Fitting a helical minibinder to a YD repeat-containing protein

A site that mixes hydrophobic side chains, exposed backbone and charges of both signs poses a chemical problem: a binder has to cover the greasy parts without stranding polar groups or pushing like charges together. The strands and loops of this target, a YD repeat-containing protein from Pseudomonadota, presented such a surface to an 87-residue minibinder.

The target sequence, possibly a single domain of the protein, was: MSEMNEAPNVEECRYFLSCSGVRLPLKLLGPLEASELMNRNTYFRATYDAEGRIISCEKLVYGEVELRHDYAYGADGALVRARIAMGEDVSEIDCGADGVPLRS

The starting binder was: GMEEFFRKLEELKKEFEELVKDFYEKYPDPPDYAKFIISFFQMELRDFRAFVEGREDEEYLRQRLKELKEILEEIREVFRKLLEAKQ

Folding the sequences together gives this model.
Amino acid sequence: MSEMNEAPNVEECRYFLSCSGVRLPLKLLGPLEASELMNRNTYFRATYDAEGRIISCEKLVYGEVELRHDYAYGADGALVRARIAMGEDVSEIDCGADGVPLRS
Amino acid sequence: GMEEFFRKLEELKKEFEELVKDFYEKYPDPPDYAKFIISFFQMELRDFRAFVEGREDEEYLRQRLKELKEILEEIREVFRKLLEAKQ
Repeated sequence: MSEMNEAPNVEECRYFLSCSGVRLPLKLLGPLEASELMNRNTYFRATYDAEGRIISCEKLVYGEVELRHDYAYGADGALVRARIAMGEDVSEIDCGADGVPLRS
Repeated sequence: GMEEFFRKLEELKKEFEELVKDFYEKYPDPPDYAKFIISFFQMELRDFRAFVEGREDEEYLRQRLKELKEILEEIREVFRKLLEAKQ
């Protein structure tokens, strides 16, 4: 009789202390282990695709998500769209090469 | 003391408020990205104040303050680019 050989699918998240900059995608700073989160009121959690590119990040404050970004990349690997949510405000932004949405 | 952090936070807040005021005078109906940047930095300043009031580690506070100053300079550059694109 096998004991058990199937691990549950564990959602792999990375955690961070802060972020830097306002260009997209956000640059997250200060990697944290999951065990370090219980003593913090504010942190970021992020998910990544197979190429190691960030595809989502959330800022949590007292267990509530204050900010969420979702990132989409084009075939060449460049960021092409970001969905930005802060509270009830949701924006979809088409991105330029340096992560600054410009009209041109 | 935490007094130095409160003083530096107030200086940073004043600099940001002036930057935002100048930007809106030149661009009264800016794109959503600019509105996001403003709300985002306001949130970061609020969080930093809470960290100082909660007496977080001083090394952490110094590093975070440096990061916030760098973010503000990036906001200044982004606003400059947006104003150039508006023409």

All structures were predicted, and every binding outcome was computed from them rather than measured. The binder met the target with helices 2 and 3. Each round was compared with the working design, the best variant so far, and mutations were carried forward only when they improved on it.

Round 1 made I71E, and predicted binding went down. In helix 3, Ile71 had rested against target Ser20 and Gly21. Glutamate stayed against the serine and hydrogen-bonded to the glycine backbone, but the pose shifted and binder Phe40 left target Val22. The new bond may not have repaid the cost of partly burying a charge.

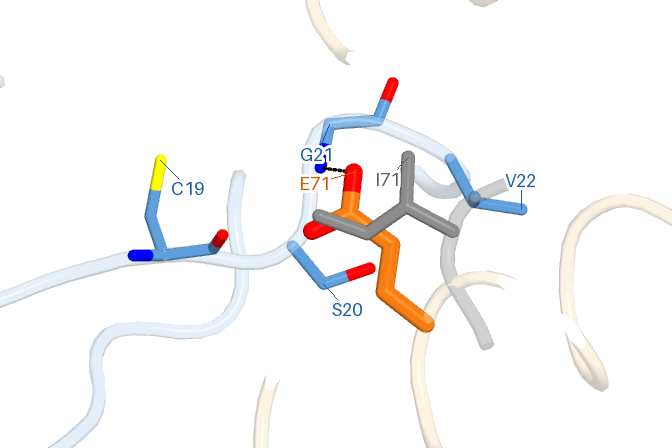
I71E is shown with the old side chain in gray, the new one in orange, and target Cys19, Ser20, Gly21 and Val22 in blue. These views use one predicted model apiece and draw its polar contacts as dashes; only those that persist from model to model count as bonds in the text.

Once R64L and E74Q were introduced in round 2, the modelled interaction weakened greatly. On helix 3, Arg64 had touched target Ser18 and hydrogen-bonded to the Cys19 backbone, whereas leucine lay against target Leu29. Gln74 lacked the glutamate's salt bridge to target Arg23 and its bond to the Val22 backbone. The binder also shifted, costing its Tyr33 several contacts. Neither mutation could be blamed alone.

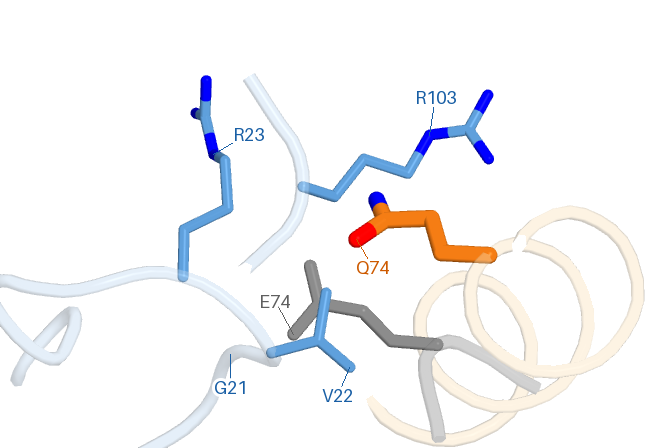
E74Q is shown beside target Gly21, Val22, Arg23 and Arg103.

For Y33H with E74D in round 3, the computed verdict was no real change. In helix 2, the smaller histidine kept target Ile93 and Pro101 but lost Leu24, Val100 and the bond to the Val22 backbone. Binder Asp74 retained the salt bridge to target Arg23 and added a bond to its backbone, possibly offsetting those losses.

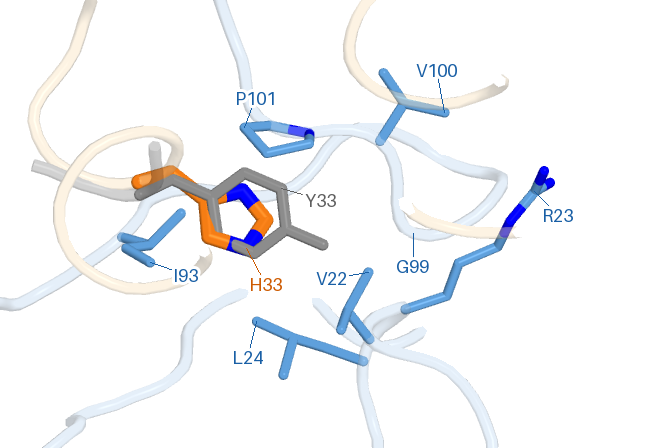
Y33H is shown among target residues including Val22, Leu24, Ile93, Val100 and Pro101.

When round 4 paired R64L with K86Q, predicted binding fell. Leu64 again traded target Ser18 and Cys19 for Leu29, and the pose moved. Farther along helix 3, Lys86 had only grazed target Arg103, and glutamine found no lasting partner. That made the leucine the likelier cause, although it was never tested alone.

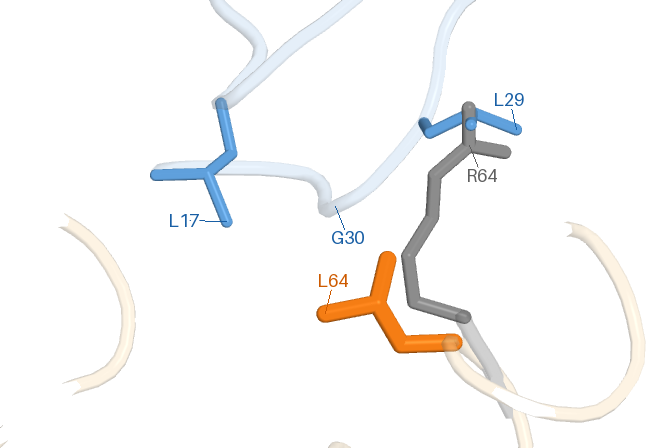
R64L is shown near target Leu17, Leu29 and Gly30, with the old binder laid onto the new pose.

With E77D in round 5, the modelled interaction persisted much as before. Both acids sat on helix 3 at the fringe of target Arg23, so shortening the side chain probably had little to disturb.

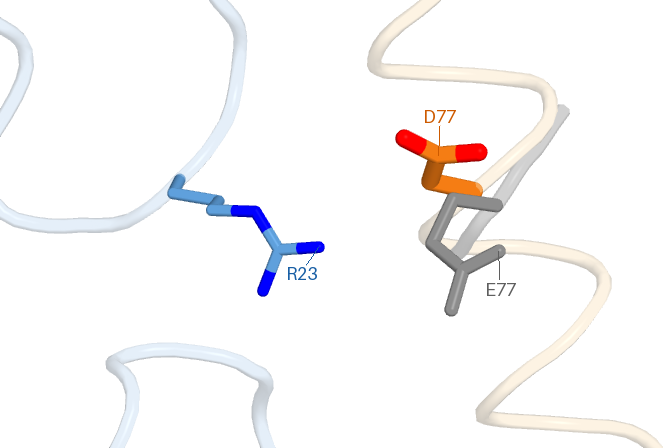
E77D is shown beside target Arg23.

Round 6 introduced E44T, and the prediction was impaired binding. Glu44 in helix 2 had formed a salt bridge with target Lys59, which the short, neutral threonine scarcely reached. Little else changed, suggesting that this charge pair mattered.

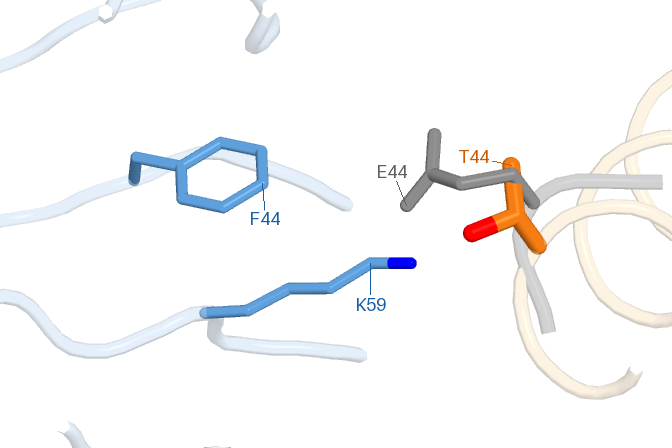
E44T is shown with target Phe44 and Lys59.

Round 7 combined D47N with E74D, and predicted binding stayed put. In helix 2, Asp47 had paired with target Lys59 while sitting near the like charge of Glu66. Asparagine gave up the salt bridge, hydrogen-bonded to that glutamate and touched target Val61. Binder Asp74 kept its bridge to target Arg23. Binder Arg64 lost its contacts with target Ser18 and Cys19, so their loss alone seemed unlikely to explain the earlier R64L results.

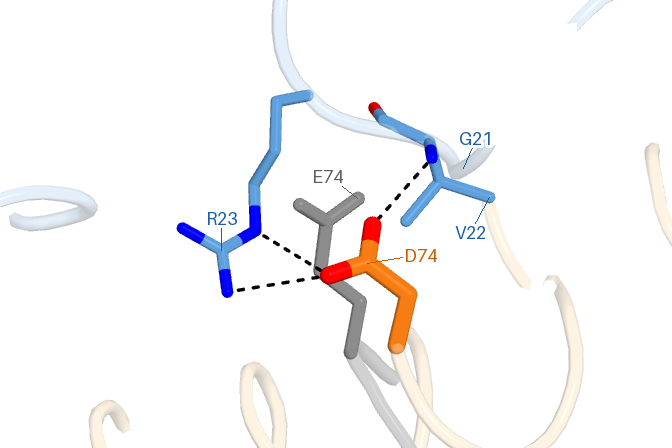
E74D is shown with target Gly21, Val22 and Arg23.

After Y60W in round 8, the computed interaction was essentially unaltered. Tyr60 in helix 3 had leaned on target Leu17, while the bulkier tryptophan only brushed it. That contact apparently contributed little.

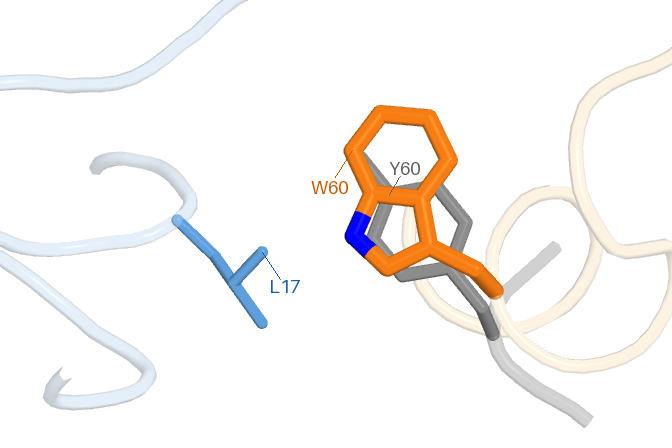
Y60W is shown next to target Leu17.

For D32P with K81E in round 9, the predicted verdict was improvement. Lys81 in helix 3 had bridged to target Asp98 but lay near the positive Arg23. Reversing the charge replaced that arrangement with a salt bridge to the arginine. In helix 2, Asp32 had hardly met target Ser91, and proline made no steady contact, though its rigid ring may have stiffened the local backbone. Their contributions were not separated, and both entered the working design.

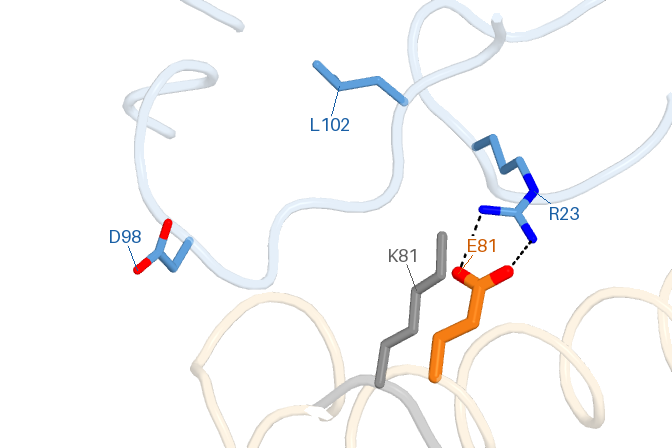
K81E is shown with target Arg23, Asp98 and Leu102.

Round 10 made F36L, and predicted binding went up. In the working design, Phe36 of helix 2 had lain against target Met86 and Ser91, while leucine contacted Ser91 and Ile93. The smaller, branched side chain probably fitted these strands better than a flat ring. It was carried forward.

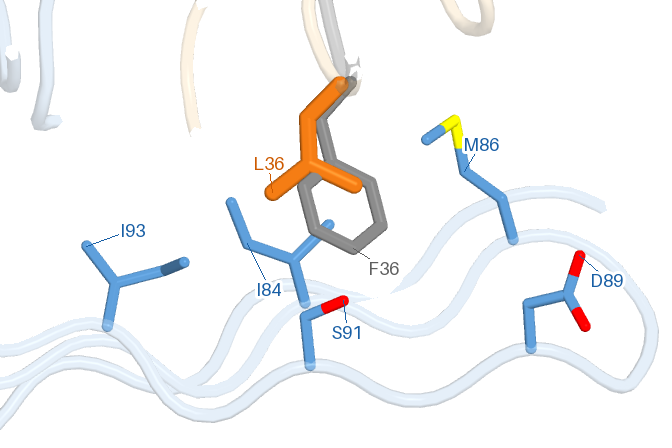
F36L is shown among target Ile84, Met86, Asp89, Ser91 and Ile93.

Once D47N was introduced alone in round 11, the modelled interaction held steady. Asparagine hydrogen-bonded to target Lys59 and Glu66, where aspartate had attracted the first and repelled the second. Losing a salt bridge and relieving a repulsion plausibly cancelled out.

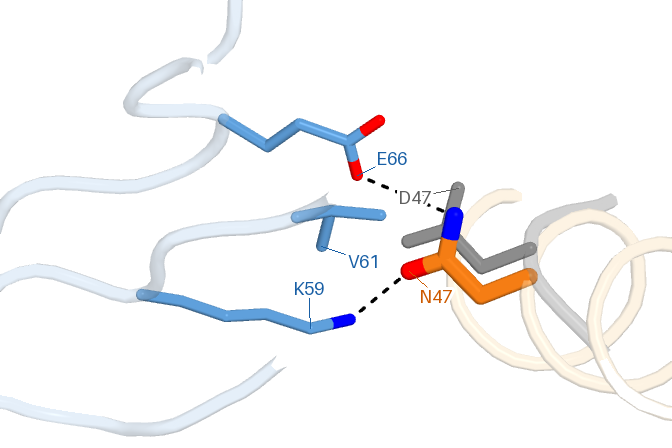
D47N is shown with target Lys59, Val61 and Glu66.

Round 12 tried R64Y, and the prediction was no appreciable change. Arg64 was by then only skimming target Ser18 and Cys19, and tyrosine found a hydrogen bond to target Lys59. A long side chain with a polar tip may suit this position better than leucine, although leucine was tried in an earlier design.

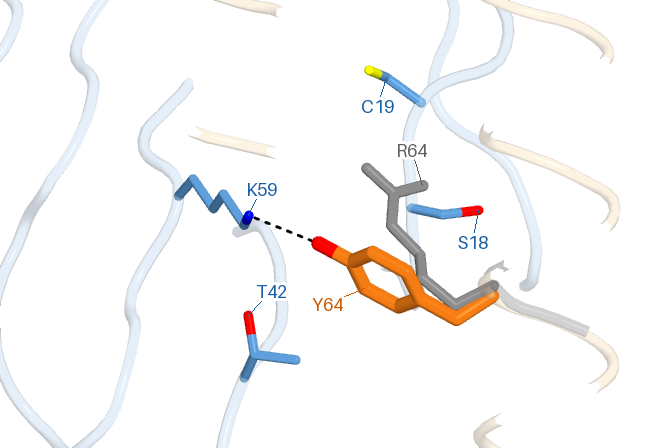
R64Y is shown with target Ser18, Cys19, Thr42 and Lys59.

With F40S in round 13, predicted binding stayed about level. Phe40 in helix 2 had covered target Cys19, Val22 and Leu67, whereas serine made only faint contact with target Met86. Removing so much hydrophobic packing would usually be costly, and the contacts did not explain why it was tolerated.

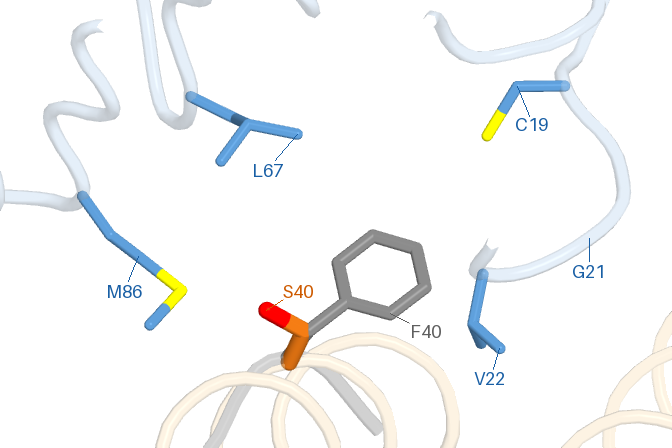
F40S is shown among target Cys19, Gly21, Val22, Leu67 and Met86.

After F51L in round 14, the computed interaction remained much the same. The ring on helix 2 had spanned target Thr42, Val61 and Tyr62, and leucine barely reached the threonine. This patch seemed to add less than its contacts suggested.

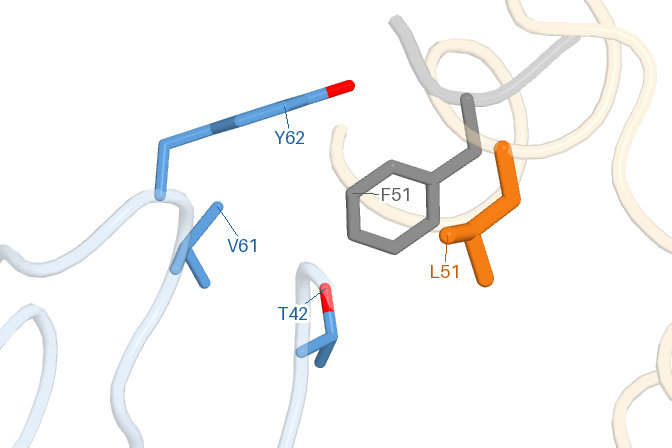
F51L is shown with target Thr42, Val61 and Tyr62.

For Y33I with E74G in round 15, the predicted verdict was little change. Ile33 kept only target Pro101, and Gly74 had no side chain to lay along target Gly21, Val22 and Arg23. Both positions lost their hydrogen bonds to that loop's backbone. No new contact accounted for the absence of a penalty.

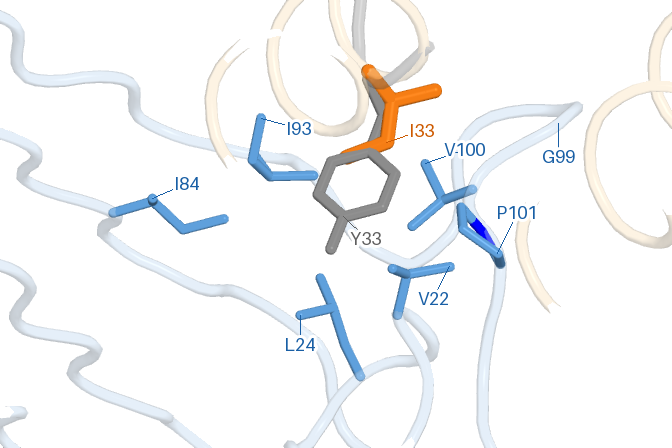
Y33I is shown among target residues including Val22, Leu24, Ile84 and Pro101.

Round 16 made E67L, and predicted binding hardly moved. On helix 3, a hydrogen bond to target Ser18 gave way to packing against Ser20. Exposed hydrogen bonds compete with water, so this may have been an even trade.

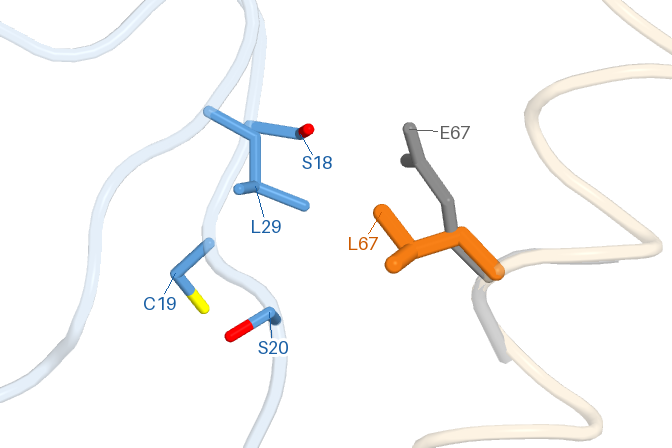
E67L is shown with target Ser18, Cys19, Ser20 and Leu29.

Once Y24L was introduced in round 17, the modelled interaction strengthened. This binder position lay in helix 1, where neither side chain made lasting contact with the target. Binder Leu36 gained contact with target Ile84, but it had also done so in rounds 13 and 16 without a net benefit. The effect was presumably indirect, perhaps through packing among the helices. The mutation was kept.

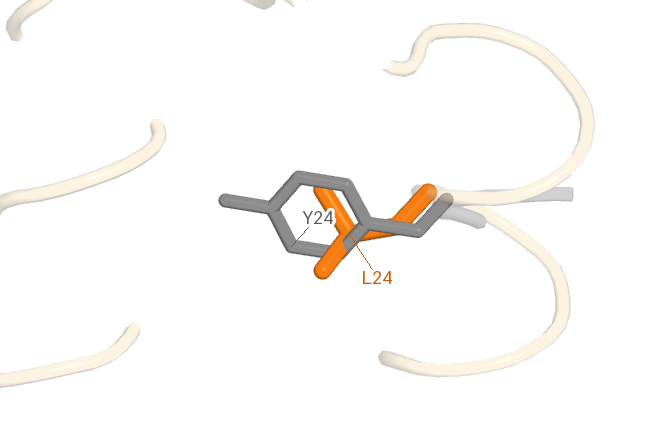
Y24L is shown with no target residue close enough to be drawn.

The best design overall carried Y24L, D32P, F36L and K81E, and its predicted binding was far better than that of the starting binder.

Its sequence was: GMEEFFRKLEELKKEFEELVKDFLEKYPDPPPYAKLIISFFQMELRDFRAFVEGREDEEYLRQRLKELKEILEEIREVFRELLEAKQ

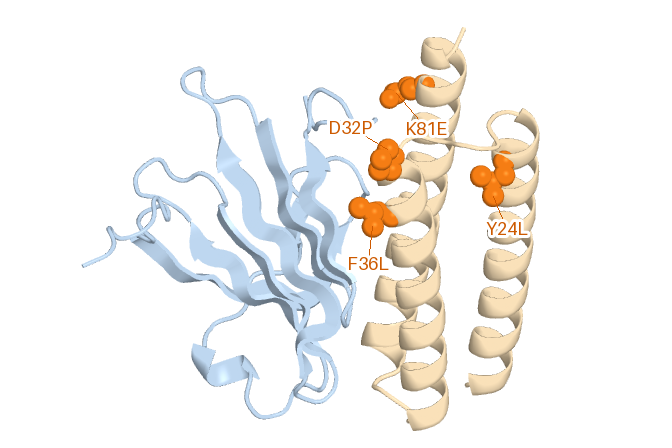
The final complex is shown with the target in pale blue, the binder in pale orange, and side chains that differ from the start as orange spheres.

Against this target, the predictions favored a helix 2 with leucine at position 36, set against target Ile84, Met86, Ser91 and Ile93, and an acid at 44 to meet target Lys59. On helix 3 they favored hydrophobic isoleucine at 71 beside target Ser20, and glutamate at 81 facing target Arg23, the latter tested only together with proline at 32. Away from the interface, they preferred leucine to tyrosine at binder position 24.

Binder Tyr33, Phe40, Phe51 and Glu74 made broad contacts, yet each could be replaced in at least one variant with little predicted cost, as could positions 47, 60, 67 and 77. Position 64 accepted arginine or tyrosine, both long and able to form hydrogen bonds. The predictions argued against glutamate at 71, a short neutral residue at 44, and the combinations containing leucine at 64, especially the one with glutamine at 74.